# Nanobody design against a Rhabditida gamma-glutamylcyclotransferase family protein

An isoleucine, directly after a glycine and an asparagine, marks one strand of the site on this target, a gamma-glutamylcyclotransferase family protein from Rhabditida. Adjoining strands and loops add more isoleucines, a proline and several polar residues. The binder is a nanobody (VHH). Every structure and every effect on binding described here is predicted by computation, not measured.

Target sequence: MENNIYVFVYGTLKKNEPNNHVISDTKTGCHEFISSAKTIPKYTLVVGTKFNIPFCLEIKNKGNQIVGEVYKIDSKKLEVLDELEGYPKFYTRKLIDVICEDGNILKAWIYLLPKYGDEFLKEVSEEMICYSSKGSHGREYVTRSQREERDRNYRLRENPLYYVGLGQDV

Starting nanobody: QVQLVESGGGLVQAGGSLRLSCAASGSISSDYVMGWYRQAPGKERELVAAIILETGDTYYADSVKGRFTISRDNAKNTVYLQMNSLKPEDTAVYYCAAKDLVKQKQYWGQGTQVTVSS

Predicted complex (target, then binder):
């Protein structure tokens, strides 16, 4: 039997956020918006790096239930999202429980930043419950096309972990 | 197949407390969420509280946070809703629900009336 694949997005993949086109592109797999939703587990949602990227972190006994969106996707779209997020080298993903607006509870994949350096935690924004690129944190997301050529190529090819304080790939 | 039996409803004065119980029979596993919905006359049924059986994580509607507590008896397939500082707005039929999160199948109890008088 084929299982439904749900993904919970909290950052730039949300509707009206800079990378929504990756999830909505019908040429790279199927998607269906299900609902606005909230994570049942708690995470620390922050904006970090010089590119102002949103991250959900797992910090024991801290965090909030995060507001985002649930999409139903096929396996092809999941592969596209894994590539965008640099899974498994940069992000990890977990299957978690999320609650939809109508009270329906689903298991959905969430991308989490599993590793980061000590200085990263000092530089991130205040934690938040609901992300917007143009939100009150004042750290608007820097799209890949807006980045300096060196930074764009460097991250994509060699050392994605550098920007979260872990230095070069080992 | 899962059957759910609620108990503990009744009439209570505003500011009072009630404790609802929901006993589940049949095949319940850690892949389930159990919880309470309520429906007041003329309103849609709303989720009040839920507990994820695998992790113990809970969810509360904003209207009940700080006043209601959901819990489970680990030795029995029973969940409880402790309702404190009750308000007339809490008057509704309360339904126990259980959902198999893998198969996406939901089961409902018959409901128990909670009436909060002013």
């Amino acid at each position: 039997m084929e299982n439904n694949i749900y993904v919970f997005v909290y950052g730039t993949l949300k509707k009206n956020e800079p990378n929504n086109h990756v999830i909505s592109d019908t040429k790279t797999g199927c998607h269906e918006f299900i609902s606005s939703a909230k994570t049942i587990p708690k995470y620390t949602l922050v904006v970090g790096t010089k590119f102002n990227i949103p991250f959900c972190l797992e910090i024991k006994n801290k965090g909030n239930q995060i507001v985002g969106e649930v999409y139903k996707i096929d396996s092809k779209k999941l592969e596209v999202l894994d590539e965008l997020e640099g899974y498994p080298k940069f992000y990890t993903r977990k299957l978690i429980d999320v609650i939809c607006e109508d009270g329906n509870i689903l298991k959905a994949w969430i991308y989490l930043l599993p590793k980061y350096g000590d200085e990263f935690l000092k530089e991130v924004s205040e934690e938040m419950i609901c992300y917007s690129s143009k939100g009150s944190h004042g750290r608007e997301y820097v799209t890949r096309s807006q980045r300096e050529e060196r930074d764009r190529n460097y991250r994509l090819r060699e050392n994605p972990l550098y920007y979260v304080g872990l230095g070069q790939d080992v | 197949q899962v059957q759910l039996v609620e108990s503990g409803g009744g009439l209570v004065q505003a500011g009072g407390s009630l404790r609802l119980s929901c006993a589940a029979s049949g095949s319940i596993s850690s892949d389930y969420v159990m919880g309470w919905y309520r429906q007041a006359p003329g309103k849609e049924r709303e989720l009040v509280a839920a507990i994820i059986l695998e992790t113990g994580d809970t969810y509360y509607a904003d209207s009940v946070k700080g006043r209601f507590t959901i819990s489970r008896d680990n030795a029995k397939n029973t969940v409880y809703l402790q309702m404190n500082s009750l308000k007339p707005e809490d008057t509704a039929v309360y339904y126990c629900a259980a959902k198999d999160l893998v198969k996406q199948k939901q089961y409902w109890g018959q409901g128990t009336q909670v009436t909060v008088s002013s």

Residues are numbered sequentially along each chain, not by an antibody scheme. In the starting model, the nanobody's Val33 (CDR1) and Leu101 (CDR3) rest against target Ile105, while its Lys99 hydrogen-bonds to that residue's backbone. CDR2 lies over target Ile40, Gln65, Asp97 and Ile99, and framework residues Tyr37 and Leu47 meet target Gly103.

All changes are in the nanobody. Each mutant is built on and compared with the current lead, the best design up to that point, initially the starting sequence.

## 1. Asp57Leu

Asp57Leu, in CDR2, is predicted to weaken binding. The aspartate only grazes target Ile40 and Pro41. Leucine might seem a natural partner for these nonpolar residues, but the mutant cannot be placed reliably on the target, so its contacts offer no explanation. Asp57 stays.

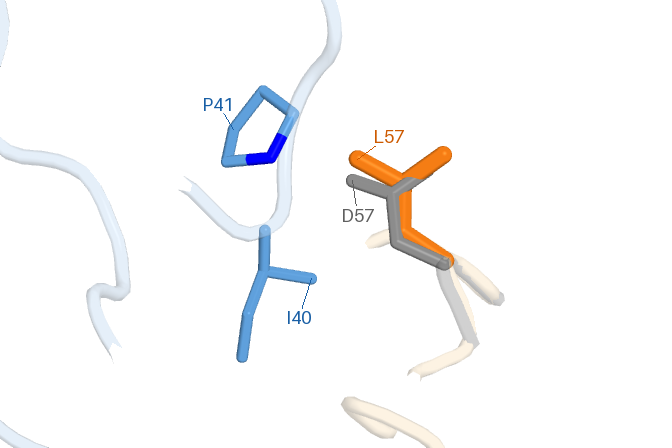
Asp57Leu beside target Ile40 and Pro41, with the old side chain in gray, the new one in orange and target residues in blue. Here and below, any dashes link polar atoms that lie close in one sampled model; the description keeps to bonds found in a majority of the models.

## 2. Lys99Val

With Lys99Val in CDR3, predicted affinity is lower. The lysine hydrogen-bonds to target Asn104 and the backbone of Ile105. A valine side chain is short and cannot donate hydrogen bonds, which may be why no dependable binding arrangement emerges. The current lead keeps Lys99.

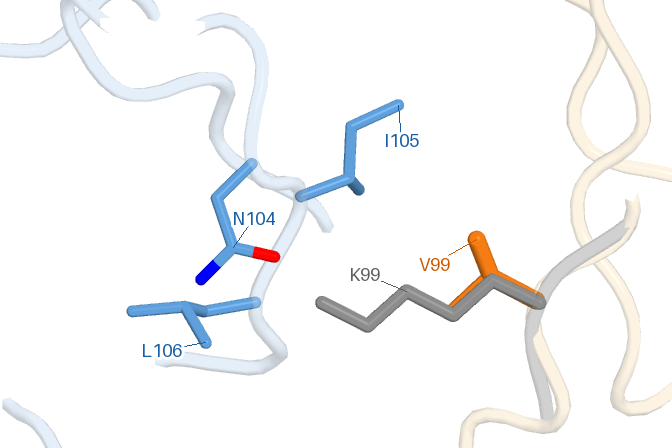
Lys99Val laid onto the earlier design's pose, near target Asn104, Ile105 and Leu106.

## 3. Tyr59Met and Leu101Asp

Tyr59Met in CDR2 and Leu101Asp in CDR3 are together computed to be unfavorable. Tyr59 lies against target Ile99, and Leu101 against target Ile105 and Lys107; the double mutant's position is uncertain. Losing a ring and putting a charge beside an isoleucine could each be costly, but their effects cannot be separated. Neither is kept.

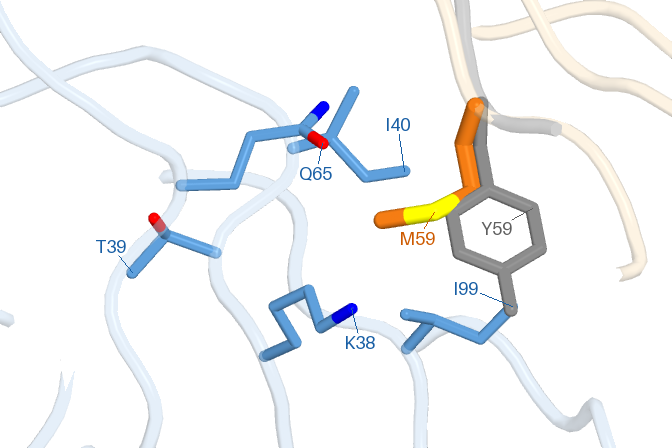
Tyr59Met among target Lys38, Thr39, Ile40, Gln65 and Ile99.

## 4. Leu101Val

The Leu101Val mutant is predicted to bind much more tightly. Valine retains leucine's contacts with target Ile105 and Lys107 and adds Leu106. The nanobody's Gln104 gains hydrogen bonds to target Asn104 and the Ile105 backbone, although its Leu47 loses touch with target Gly103. The shorter side chain probably lets CDR3 settle closer along the strand. This becomes the current lead.

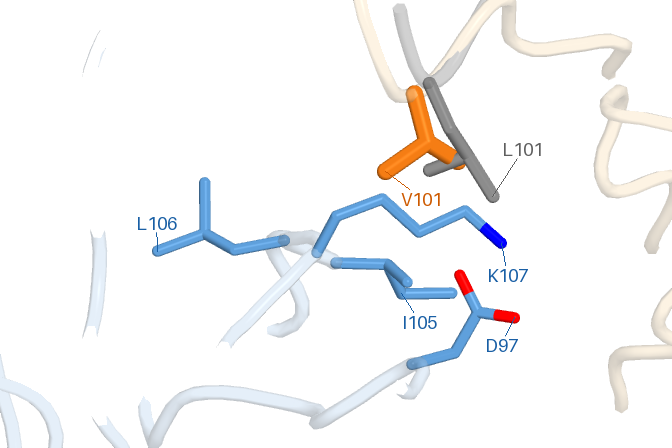
Leu101Val with target Asp97, Ile105, Leu106 and Lys107.

## 5. Tyr59Val

Tyr59Val lowers predicted affinity. Valine still meets target Ile99, as tyrosine does, and also touches Ile40, so the contacts alone do not account for the decline. A small branched side chain may cover this surface less well than a flat ring. Tyr59 remains.

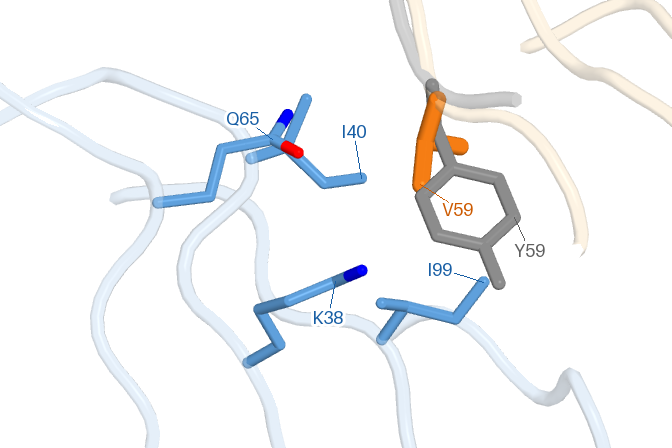
Tyr59Val near target Lys38, Ile40, Gln65 and Ile99.

## 6. Ile52Val

Ile52Val, in CDR2, is predicted to strengthen binding. Isoleucine touches both Ile40 and Asp97 of the target; valine, one carbon smaller, touches only Ile40. Nanobody Tyr37 picks up a hydrogen bond to the target's Gly103 backbone, while nanobody Gln104 loses its bond to target Asn104. Drawing nonpolar bulk away from the charged Asp97 may be the benefit. Val52 is carried forward.

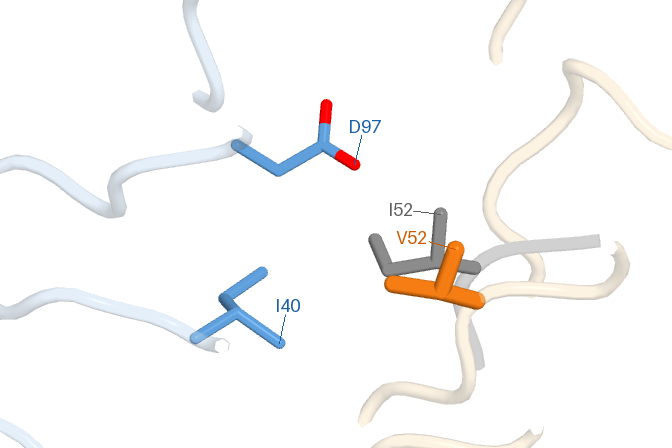
Ile52Val next to target Ile40 and Asp97.

## 7. Asp57Tyr

Asp57Tyr is computed to be strongly unfavorable. In place of aspartate's faint contact with target Ile40 and Pro41, the model gives no trustworthy placement at all. Together with the leucine result, this suggests that a largely nonpolar side chain suits position 57 poorly, though no contact shows why. The change is dropped.

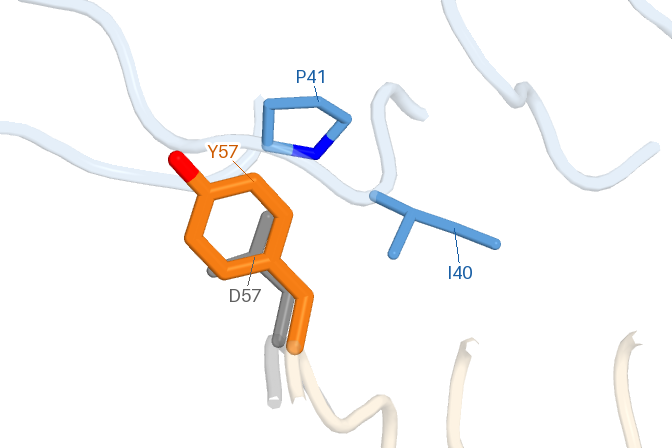
Asp57Tyr beside target Ile40 and Pro41.

## 8. Gln104Arg

For Gln104Arg in CDR3, predicted affinity is far lower. The glutamine hydrogen-bonds to the backbone of target Ile105, and with arginine the complex has no well-defined arrangement. Arginine can also donate hydrogen bonds, but its length and positive charge may not fit so close to the strand. Gln104 stays.

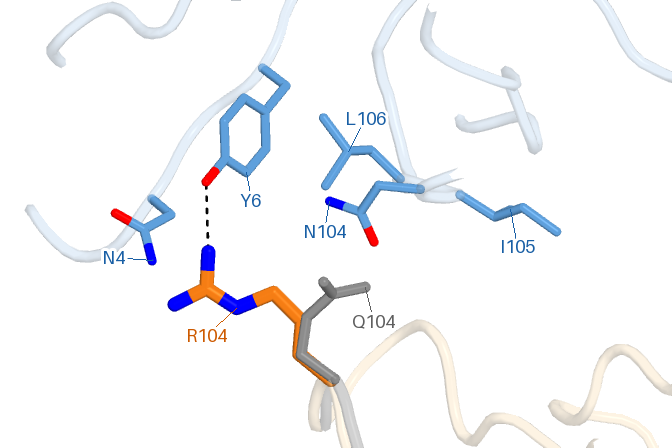
Gln104Arg with target Asn4, Tyr6, Asn104, Ile105 and Leu106.

## 9. Asp57Tyr and Tyr59Lys

Combining Asp57Tyr with Tyr59Lys is predicted to weaken binding greatly. The original residues brush target Ile40 and Pro41 and rest on Ile99, respectively; the mutant cannot be positioned with any certainty. Asp57Tyr alone already gives a large predicted loss, so the lysine's share is unclear. The current lead stands.

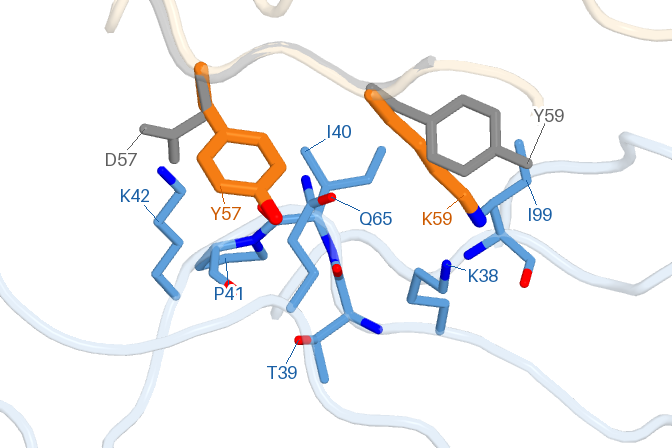
Asp57Tyr and Tyr59Lys laid onto the earlier design's pose, near target Lys38, Ile40, Pro41, Gln65 and Ile99.

## 10. Ala50Val

Ala50Val, in CDR2, is computed to be favorable. Alanine makes no lasting contact with the target, whereas valine reaches Ile105. The nanobody's Tyr59 also comes to lie against target Lys38. The two added methyl groups plausibly fill a small gap over a nonpolar surface. Val50 joins the current lead.

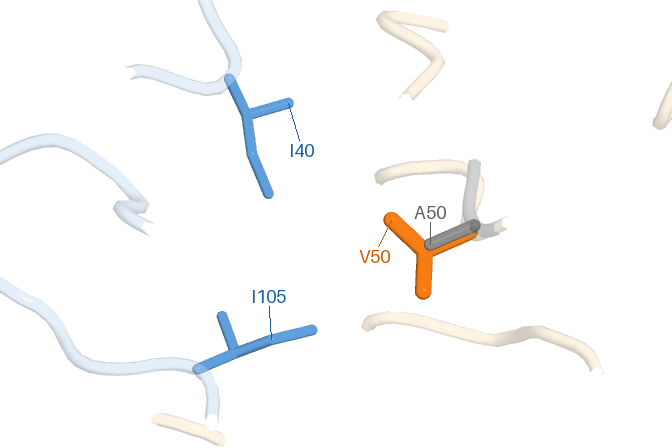
Ala50Val with target Ile40 and Ile105.

## 11. Asp57Gln and Tyr59Phe

With Asp57Gln and Tyr59Phe together, predicted affinity is higher. Glutamine settles against target Pro41, which aspartate only skims. Phenylalanine keeps tyrosine's contacts with target Lys38 and Ile99 and adds Gln65, and nanobody Tyr37 now rests on target Gly103.

Glutamine offers more reach while staying polar, and phenylalanine preserves the ring without its hydroxyl. Either could help, and this mutant cannot divide the credit. Both are carried forward.

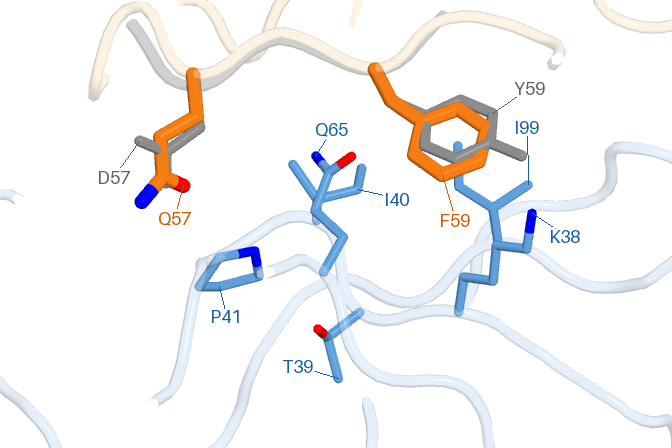
Asp57Gln and Tyr59Phe among target Lys38, Ile40, Pro41, Gln65 and Ile99.

## 12. Val33Ile

Val33Ile, in CDR1, leaves predicted affinity about the same. Both side chains lie against target Ile105, and isoleucine also reaches Asp97. An extra carbon beside a charged residue apparently adds little. The current lead retains Val33.

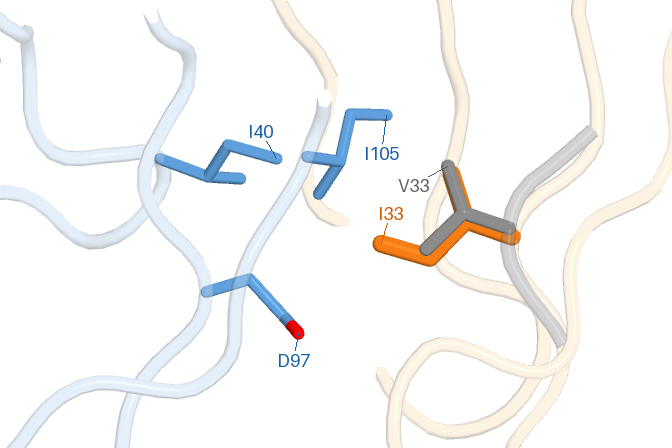
Val33Ile near target Ile40, Asp97 and Ile105.

## 13. Val50Ala

The reversion Val50Ala is predicted to bind more weakly. In the current lead, valine sits lightly against target Ile40, Ile99 and Ile105. Alanine holds none of these contacts, and nanobody Phe59 loses target Gln65. Even loose filling of the space between these isoleucines seems useful, so Val50 stays.

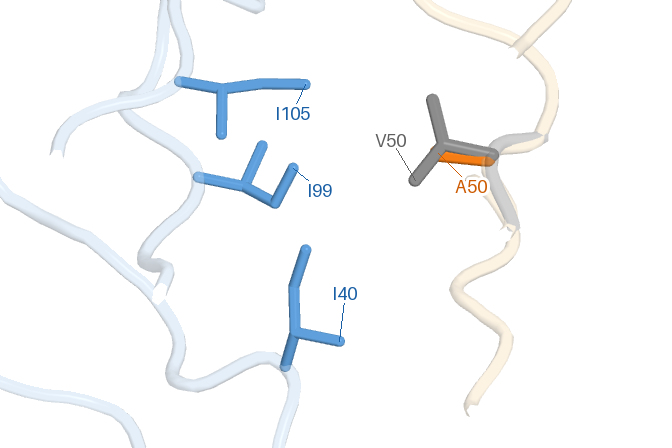
Val50Ala with target Ile40, Ile99 and Ile105.

## 14. Val52Ile

Val52Ile, which restores the starting residue, is computed to be unfavorable. Isoleucine keeps the contact with target Ile40 and again touches Asp97, while nanobody Leu47 loses target Gly103. This mirrors mutant 6 and supports the idea that the extra carbon crowds the aspartate. Val52 is kept.

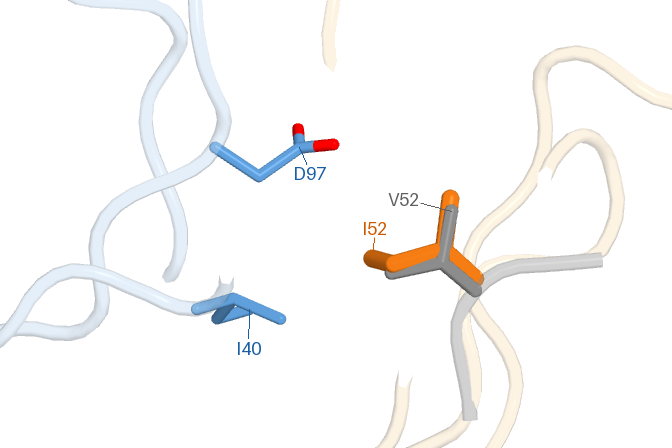
Val52Ile next to target Ile40 and Asp97.

## 15. Val52Trp

Val52Trp is predicted to weaken binding sharply. Where valine meets only target Ile40, tryptophan also touches Ile105 and Asp97 and hydrogen-bonds to the latter. Its neighbors shift, however: nanobody Gln57 and Phe59 move onto target Ile40, Gln57 leaves target Pro41, and nanobody Thr58 loses its backbone hydrogen bond to target Gln65. The large ring seems to gain its contacts by displacing CDR2. It is not adopted.

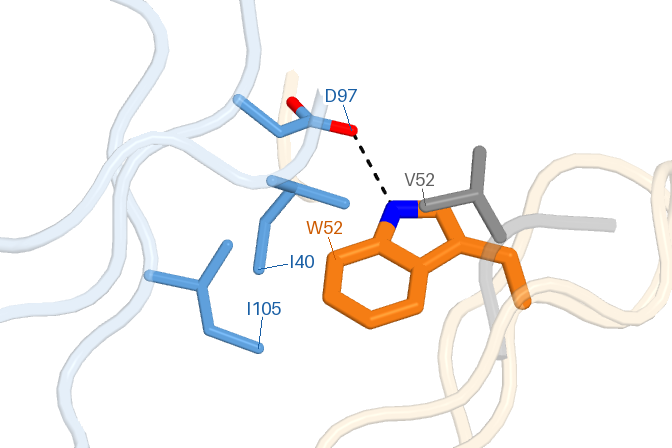
Val52Trp among target Ile40, Asp97 and Ile105.

## 16. Val52Asp

Predicted affinity is lower with Val52Asp. The contact with target Ile40 disappears, and the new carboxylate sits near that of target Asp97. Nanobody Val101 gains a contact with Asp97, but this probably cannot offset the charge repulsion and the lost nonpolar contact. Val52 remains.

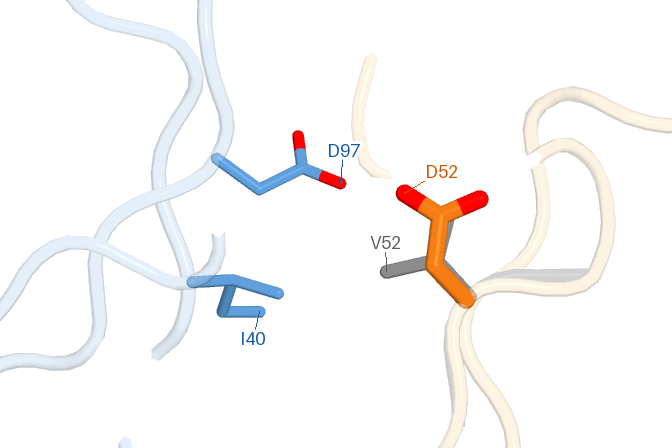
Val52Asp beside target Ile40 and Asp97.

## 17. Phe59Lys

The Phe59Lys mutant is predicted to bind far more weakly. Phenylalanine spans target Lys38, Gln65 and Ile99, whereas the lysine version has no reliable placement. The change removes the ring and would bring a positive charge near Lys38, and either could explain the loss. Phe59 stays.

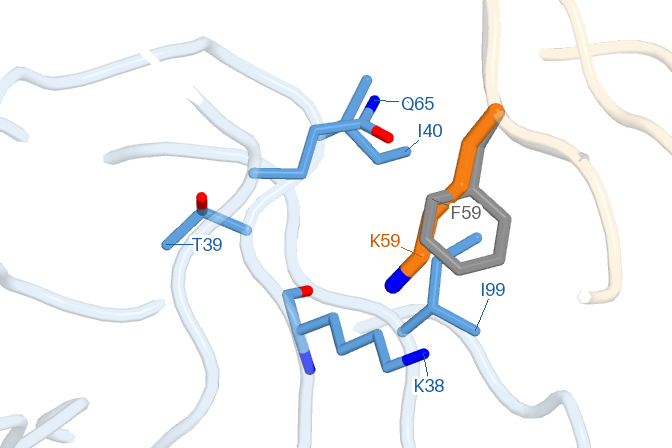
Phe59Lys laid onto the earlier design's pose, near target Lys38, Ile40, Gln65 and Ile99.

## 18. Phe59Ile

Phe59Ile is computed to be highly unfavorable. Isoleucine keeps phenylalanine's contacts with target Lys38, Gln65 and Ile99 and adds Ile40. Elsewhere, nanobody Leu47 loses target Gly103 and nanobody Val102 loses target Lys107. As with valine here, nonpolar character is not enough; the branched shape may alter how the whole nanobody sits. The current lead is unchanged.

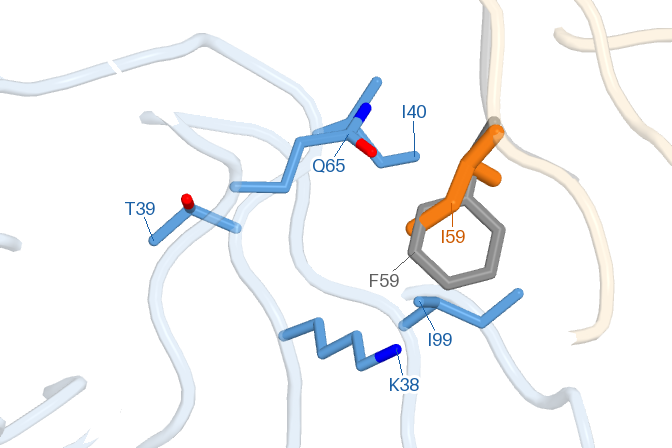
Phe59Ile among target Lys38, Ile40, Gln65 and Ile99.

## The final design

The best design is mutant 11, carrying Ala50Val, Ile52Val, Asp57Gln, Tyr59Phe and Leu101Val. It is predicted to bind much more tightly than the starting nanobody, and its interface is modelled with confidence.

Final nanobody: QVQLVESGGGLVQAGGSLRLSCAASGSISSDYVMGWYRQAPGKERELVAVIVLETGQTFYADSVKGRFTISRDNAKNTVYLQMNSLKPEDTAVYYCAAKDVVKQKQYWGQGTQVTVSS

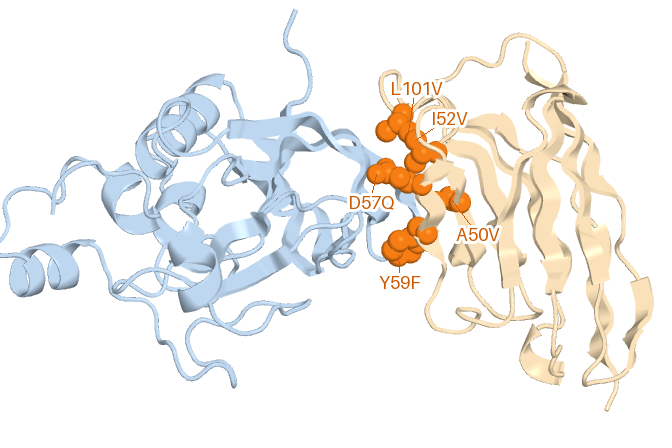
The whole final complex, with the target in pale blue, the nanobody in pale orange and side chains that differ from the start as orange spheres.

## What the predictions favor for this target

Along the target strand from Gly103 to Lys107, the predictions favor compact nonpolar side chains backed by hydrogen bonds. The nanobody's Val33 and Val101 cover target Ile105, and its Val102 meets Lys107; valine at 101 gives the one large predicted gain from a single change. Nanobody Lys99 and Gln104 bond to the Ile105 backbone, and framework Tyr37 and Leu47 hold target Gly103.

In CDR2, valine is preferred at 50, among the target's isoleucines, and at 52, against Ile40. Position 59 favors an aromatic ring across target Lys38, Gln65 and Ile99. Glutamine at 57 suits target Pro41, though it is tested only alongside Phe59. Nanobody Thr58 supplies a backbone hydrogen bond to target Gln65, and framework Asp62 forms a salt bridge with target Lys38; neither is varied.

The predictions argue against extra bulk or negative charge at 52, leucine or tyrosine at 57, branched or positive side chains at 59, valine at 99 and arginine at 104. Added contacts are a poor guide on their own: the favored side chains fit their space while leaving the rest of the interface largely in place.